The target is the bacterial translational regulator CsrA.

Target sequence: MLVLTRKKGEKIRIGDAIVFEIIEITPSSVKIGFSAPPDVKIYRDELYMKIVEENKKAGSITEQDLSTIIKGFIK

Starting minibinder: HRLEAMATLRRLIKIYESPVKKLEALIKILEKDNKADPDKGEARYIRRQKLNVKGHKGTIKMFKMMLKRLEQ

Predicted complex (target, then binder):
């Protein structure tokens, strides 16, 4: 595990193309700015995981569900 | 079979509606973050999630129409 100590205004580089900067430090939070190519997506981790989860729930129809529905329309 | 189809549709509508509302709330949070420090990749991702929500809402509407037809 790599651990770096950084002060306000200091940066960390990840490979050639990703840089982030410590913009502001408060007792309760840290503001971080990112620069990255368009193909690198950066999100708050909890938002990404929740969106994946909710899309899975909303897309949960099964072949059995479809068969059951179709049979209801057959007279 | 008619009653089973109705029960399945009611279950699917319930299963889909809550996640769709949660997705809309999450998208608003993403938009707020992107507005403060926007990135092209993030804007494209937000647009894709809005399209997913639109698709889910279309599916819910279809389930509700089918249920109403079976209830007649």
């Amino acid at each position: 595990m790599l651990v770096l100590t950084r002060k306000k205004g200091e940066k960390i580089r990840i490979g050639d193309a990703i840089v982030f900067e410590i913009i502001e430090i408060t007792p309760s939070s840290v503001k971080i700015g990112f620069s990255a190519p368009p193909d690198v997506k950066i999100y708050r981790d909890e938002l990404y995981m929740k969106i994946v989860e909710e899309n899975k729930k909303a897309g949960s129809i099964t072949e059995q569900d479809l068969s059951t529905i179709i049979k209801g329309f057959i007279k | 079979h008619r009653l089973e189809a109705m029960a399945t549709l009611r279950r699917l509508i319930k299963i889909y509606e809550s996640p769709v509302k949660k997705l809309e709330a999450l998208i608003k949070i993403l938009e707020k973050d992107n507005k403060a420090d926007p990135d092209k990749g993030e804007a494209r991702y937000i647009r894709r999630q809005k399209l997913n929500v639109k698709g889910h809402k279309g599916t819910i509407k279809m389930f509700k129409m089918m249920l109403k037809r079976l209830e007649q």

All structures and binding outcomes here are computed predictions, and none has been measured.

The first trial is R11K/P19Q. Binder R11 forms a salt bridge with target D65, and P19 rests against target E54, K57 and A58. Relative to the starting design, the pair is predicted to weaken the association greatly. No reliable bound structure emerges, so we cannot tell which substitution is responsible. Both are dropped.

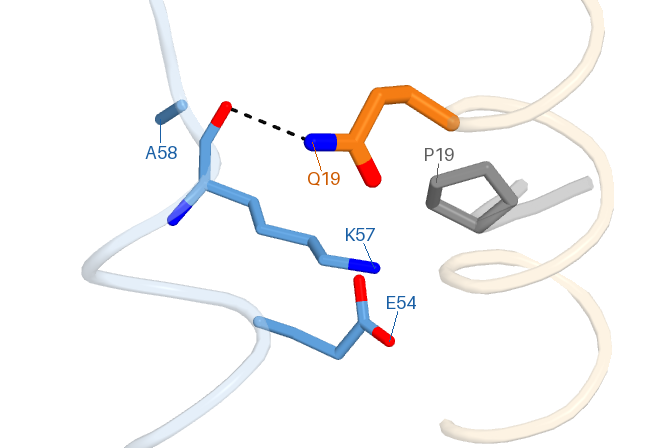
P19Q beside target E54, K57 and A58, with the old side chain in gray, the new one in orange and target residues in blue. These views use one predicted model apiece and draw its polar contacts as dashes; only those that persist from model to model count as bonds in the text.

Next is Y16K/G41R. Binder Y16 hydrogen-bonds to the backbone of target A58 and lies against A58 and G59, while G41 only grazes target P38 and K41. If we introduce both, we can expect tighter binding. K16 keeps the A58 bond, adds one to the S60 backbone and touches I61. R41 hydrogen-bonds to the backbone of target A36, P37, P38 and V40. Long, flexible donors plausibly suit the exposed carbonyls of these loops. Both carry forward.

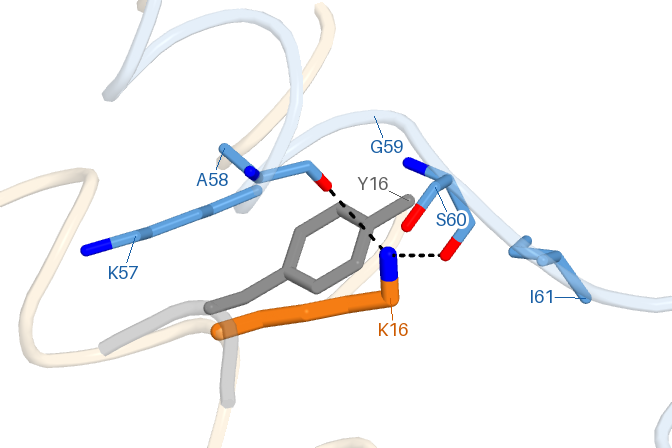
Y16K with target K57, A58, G59, S60 and I61.

A5E/L9E/K16P/L30P changes the binder's first helix, where A5 and L9 contact target I69, K16 holds the A58–S60 backbone, and L30 sits against target L47 and I51. The model suggests this leaves affinity far lower, with no trustworthy pose. Charges against a hydrophobic patch and prolines within a helix are both likely liabilities, and the set is discarded.

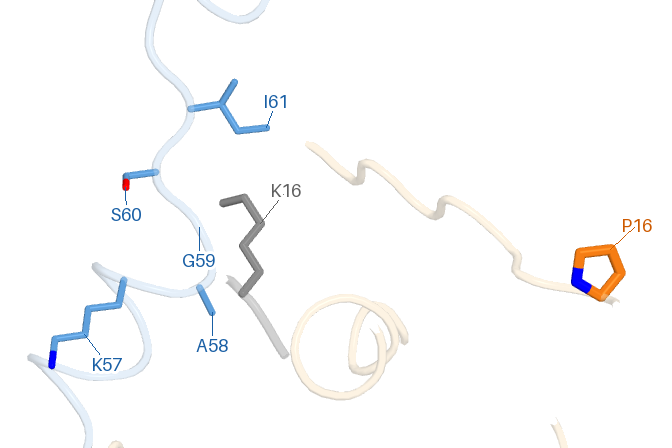
K16P, overlaid on the earlier design's pose, with target K57 through I61.

In E4H/L26H, binder E4 merely brushes target T68, while L26 lies on target K50 and I51. Relative to the best design so far, the predicted association is essentially unchanged. H4 remains peripheral, and H26 keeps the leucine's partners and adds L47, so a ring can apparently fill that spot. Neither is kept.

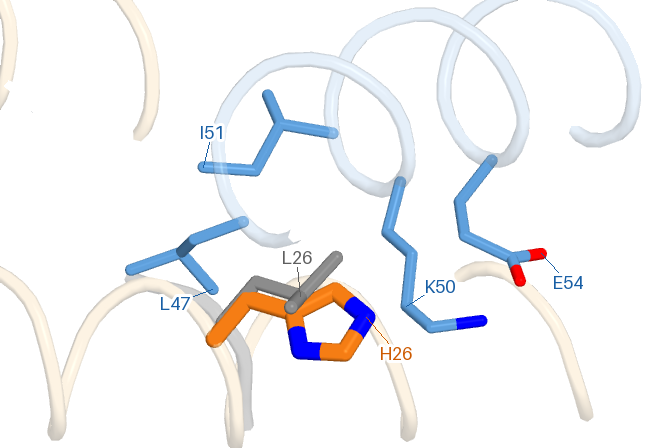
L26H with target L47, K50, I51 and E54.

Then comes K22W/D33W. Binder K22 touches target E54 and sits near the like charge of K50, and D33 makes a salt bridge with target R44. With both tryptophans in, we should expect much looser binding. The complex cannot be placed with confidence. Added bulk or the missing salt bridge could be the cause, and the pair is set aside.

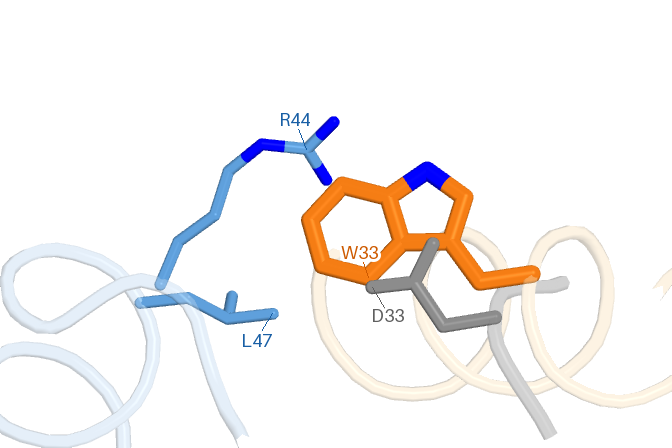
D33W with target R44 and L47.

A5S/L12N/R41W/H56L spans both binder helices. A5 touches target I69, L12 touches D65, R41 bonds to the A36–V40 loop, and H56 bonds to N55 while resting on A58. The model puts affinity lower than before. S5 gains a hydrogen bond to the target I69 backbone and N12 one to D65. However, W41 simply leans on target K41 and Y43, L56 cannot bond to N55, and K16 loses its S60 bond. The losses seem to outweigh the gains, and nothing is retained.

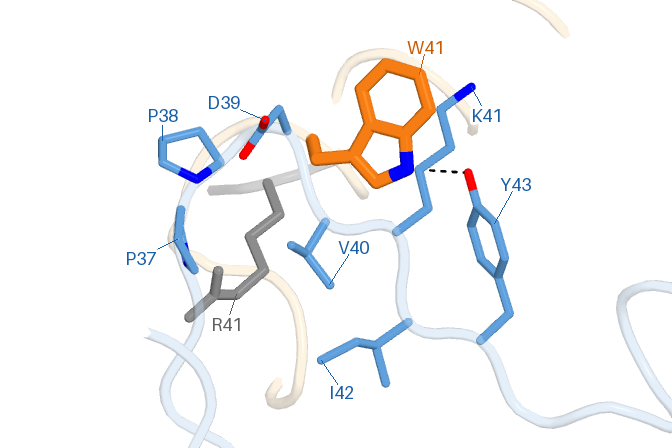
R41W with target P37 through Y43.

For H1Y/L23S, binder H1 starts against target K71, and L23 nestles among target I51, E54 and N55. The predicted association is much weaker than in the best design so far, with no dependable pose. Serine would probably leave a gap against the target helix, though the effect of H1Y cannot be separated out. Both are dropped.

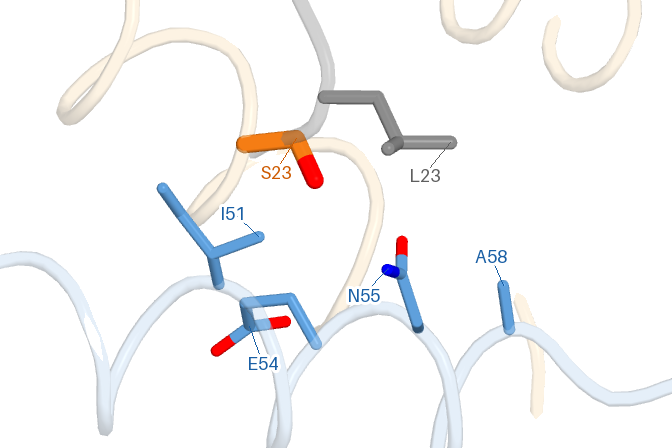
L23S with target I51, E54, N55 and A58.

The next trial is I29E/E42Q, where binder I29 contacts target L47 and E42 contacts target Y43. If we introduce these, the expected result is tighter binding. E29 still touches L47 and adds a salt bridge to target R44. Q42 stays on Y43, and binder Y45 picks up target Y48. The new charge pairing is a plausible contributor, and both substitutions carry forward.

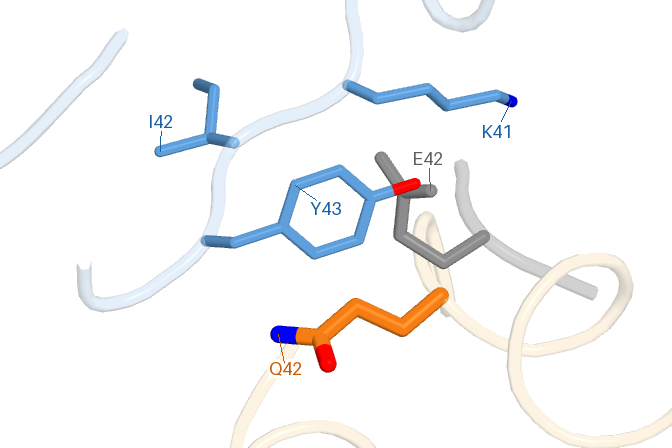
E42Q with target K41, I42 and Y43.

L26M/R41K alters binder L26, on target K50 and I51, and R41, bonded to the backbone of target A36, P37 and V40. The model suggests affinity ends up lower. M26 extends its contacts to L47 and E54, but K41 only skims the loop. Positive charge alone may be insufficient there, since lysine lacks arginine's reach and broad array of donors. The pair is not kept.

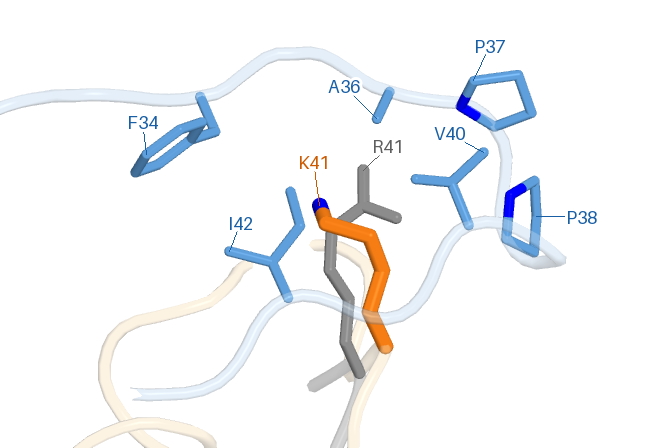
R41K with target F34, A36, P37, P38, V40 and I42.

With K16Y/R41D, the binder residues being replaced bond to the target backbone at A58 and S60, and along the A36–V40 loop, respectively. Against the best design so far, the association is predicted to weaken sharply. Y16 keeps the A58 bond but misses S60, and D41 just touches P38. Aspartate cannot donate to carbonyls and may repel them. K16 and R41 stay.

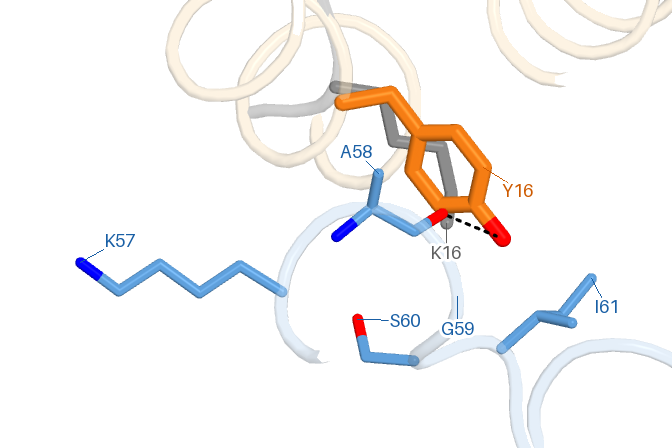
K16Y with target K57 through I61.

F63Y/M66L lies in the binder's second helix, with F63 on target I61 and M66 on target F73. Introduce both, and we expect binding to hold steady. L66 maintains the F73 contact, while Y63 scarcely reaches I61. This area seems to tolerate conservative changes, but neither is adopted.

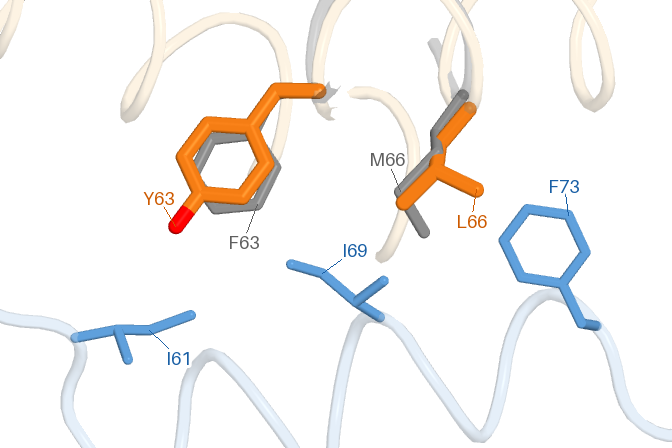
M66L and F63Y with target I61, I69 and F73.

In A7K/D33W/A36K/D37E, only binder D33 has a steady partner beforehand, its salt bridge to target R44. The model suggests the set leaves affinity higher. W33 lies against R44, and E37 now supplies the salt bridge as E29 gives up its own. Binder K7 and K36 make no lasting contact. An aromatic ring and an acid sharing one arginine is a plausible benefit. The earlier D33W variant lacked E37 and carried K22W, which may explain the difference. All four carry forward.

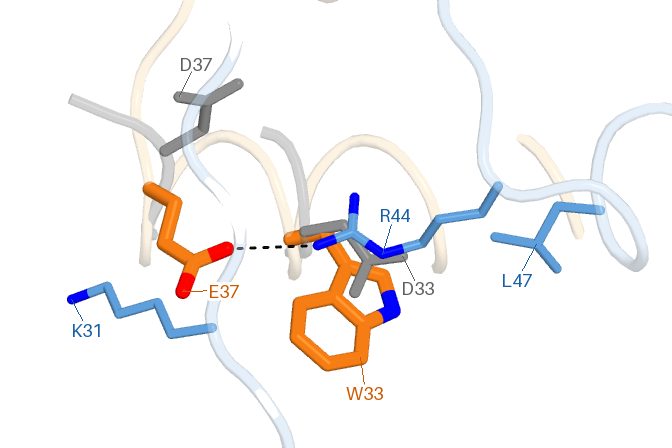
D33W and D37E with target K31, R44 and L47, the old binder overlaid on the new pose.

Next, L9K/L23M replaces binder leucines that contact target I69 and target I51, E54 and N55, respectively. Relative to the best design so far, the predicted association is far weaker. K9 still touches I69, but M23 loses I51, and binder A5 and Y45 come off I69 and I51. Disturbing both hydrophobic patches probably accounts for it, so the leucines stay.

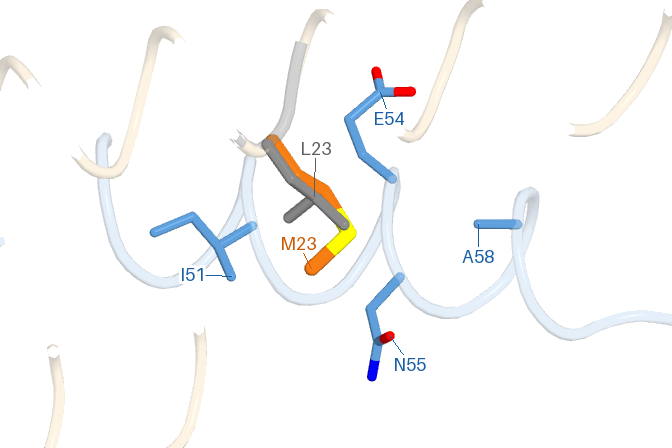
L23M with target I51, E54, N55 and A58.

L12R/R41W/R44F/L70I changes binder L12 on target D65, R41 on the A36–V40 backbone, R44 faintly touching target P38, and L70 on target F73. With these in, expect much looser binding. R12 gains a salt bridge to D65 and a bond to the S60 backbone, which K16 loses. I70 touches G72 and F73, F44 has no stable partner, and W41 rests on target P38 and K41 without hydrogen bonds. Losing the loop bonds is again a likely cost. None is kept.

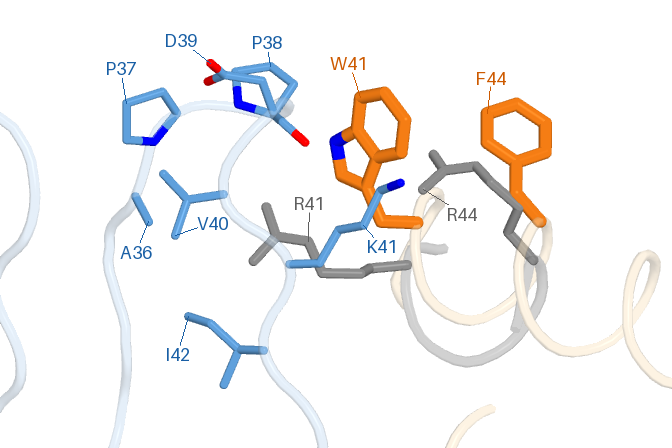
R41W and R44F with target A36 through I42.

In P19V/V20L/K22R/Y45F, binder P19 sits on target K57 and A58, V20 grazes A58, K22 touches E54, and Y45 covers Y43 and I51. The modelled affinity comes out lower. V19 shifts to E54 and A58, L20 loses contact, and F45 adds Y48. R22 forms a salt bridge with E54 but approaches the positive K57. Binder K16 also loses its S60 bond and L23 its N55 contact, hinting at a poorer fit, though no single cause stands out. The set is dropped.

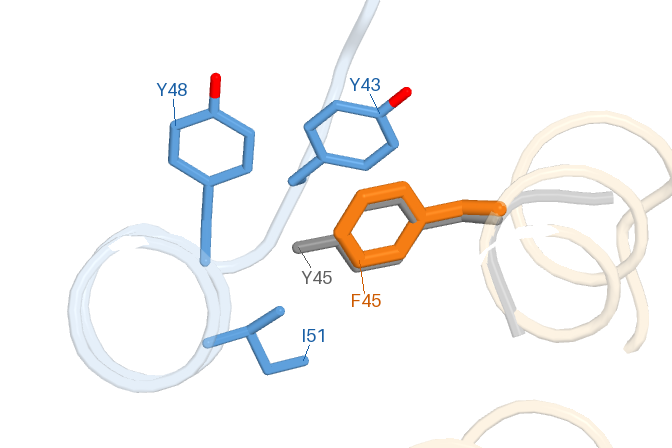
Y45F with target Y43, Y48 and I51.

L9N/L26V/Q42A/L70A replaces binder leucines on target I69, on K50 and I51, and on F73, plus Q42, which now bonds to the target I42 backbone. Compared with the best design so far, the association is predicted to weaken greatly, and no credible pose is found. Smaller side chains probably give up too much contact at once, and they are not retained.

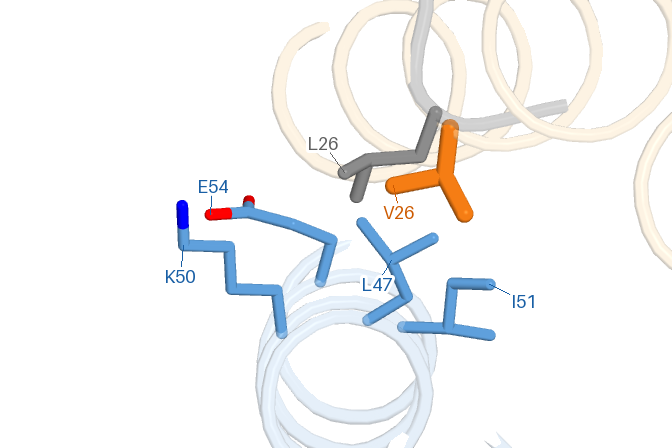
L26V, overlaid on the earlier design's pose, with target L47, K50, I51 and E54.

For W33E/K36A, binder W33 lies on target R44 and K36 has no regular partner. If we introduce the pair, the prediction is looser binding. Binder E33 and E29 both form salt bridges with R44, while E37 switches to target K31. Extra charge pairs apparently do not make up for the lost ring, although K36A could contribute. Both are dropped.

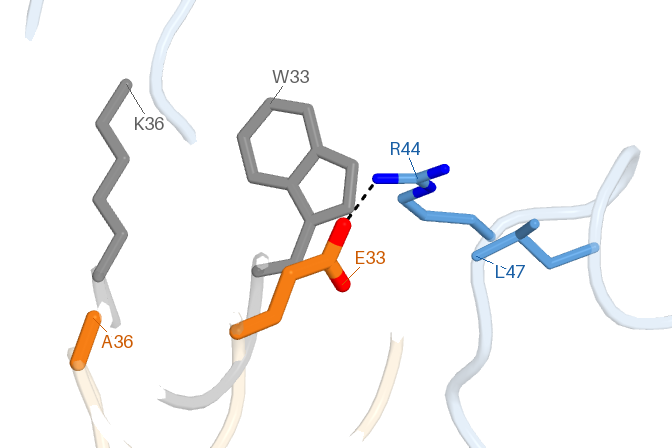
W33E and K36A with target R44 and L47.

W33E/R69A again replaces the binder tryptophan on target R44, this time along with R69, which rests on target F73. The model suggests affinity is lower than in the best design so far. E33 and E29 displace E37 from R44, binder L30 leaves I51, and A69 hardly reaches F73. Seeing a decline with two different companion substitutions supports a role for W33 without isolating it. Neither change is kept.

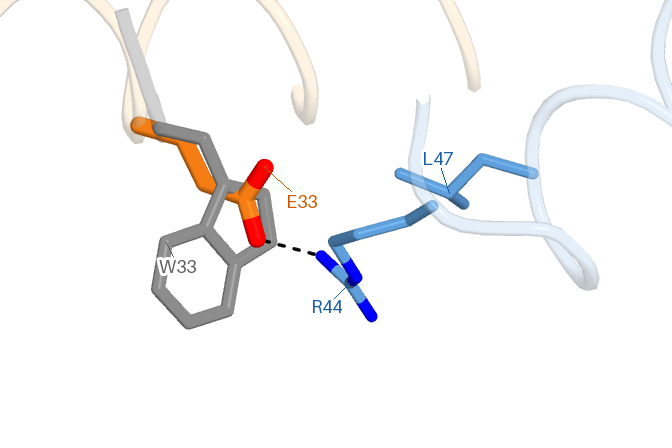
W33E with target R44 and L47.

In L9N/L12K/K16S/Y45I, binder L9 touches target I69, L12 touches D65, K16 bonds to the A58 and S60 backbone, and Y45 covers Y43 and I51. The predicted association weakens greatly relative to the best design so far. N9 stays on I69, K12 forms a salt bridge with D65, and S16 bonds to S60 but loses A58. I45 loses I51, and binder H1, A5 and T8 lose contacts, suggesting that the first helix sits less snugly. The set is discarded.

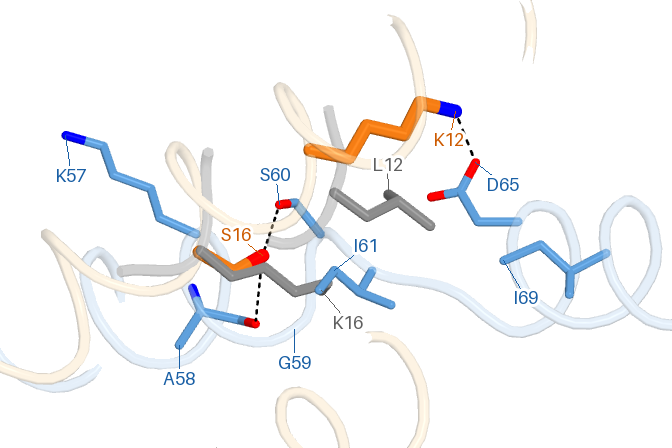
K16S and L12K with target K57 through I61, D65 and I69.

The best design overall therefore carries A7K/Y16K/I29E/D33W/A36K/D37E/G41R/E42Q. Its interface is modelled with confidence, and it is predicted to bind far better than the start.

Final minibinder: HRLEAMKTLRRLIKIKESPVKKLEALIKELEKWNKKEPDKRQARYIRRQKLNVKGHKGTIKMFKMMLKRLEQ

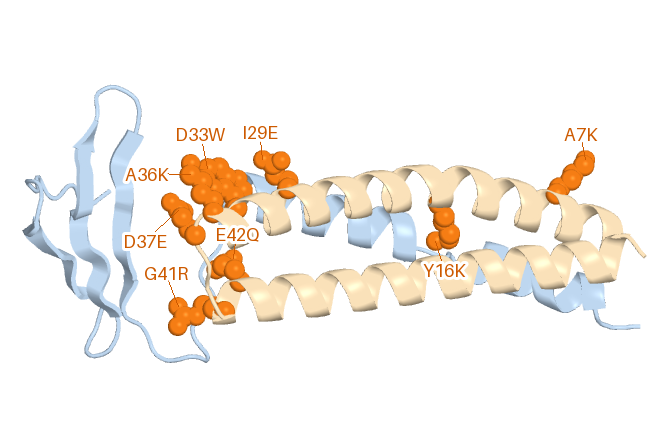
The final complex, with the target in pale blue, the binder in pale orange and side chains that differ from the start as orange spheres.

Since substitutions always came in groups, preferences at single positions remain inferences. The predictions favor hydrophobic coverage of the target's helices: binder L23, L26, L30 and Y45 around target L47 and I51, A5 and L9 on I69, and M66 and L70 on F73. Histidine at 26 and leucine at 66 appear tolerated. Around that core, the best design keeps binder R11 paired with target D65, and Q49 and H56 bonded to N55.

At the target's loops, the predictions favor long hydrogen-bond donors, with lysine at binder 16 for the A58 and S60 backbone and arginine at 41 for the A36–V40 backbone. Target R44 seems best served by tryptophan at binder 33 together with glutamate at 37.

They disfavor polar or charged residues at binder 9, replacing L23 or R41, shrinking several hydrophobic contacts together, and putting prolines at 16 and 30. New salt bridges are no guarantee either: variants that gained them at binder 12, 22 or 33 while losing other contacts are all predicted to bind more weakly.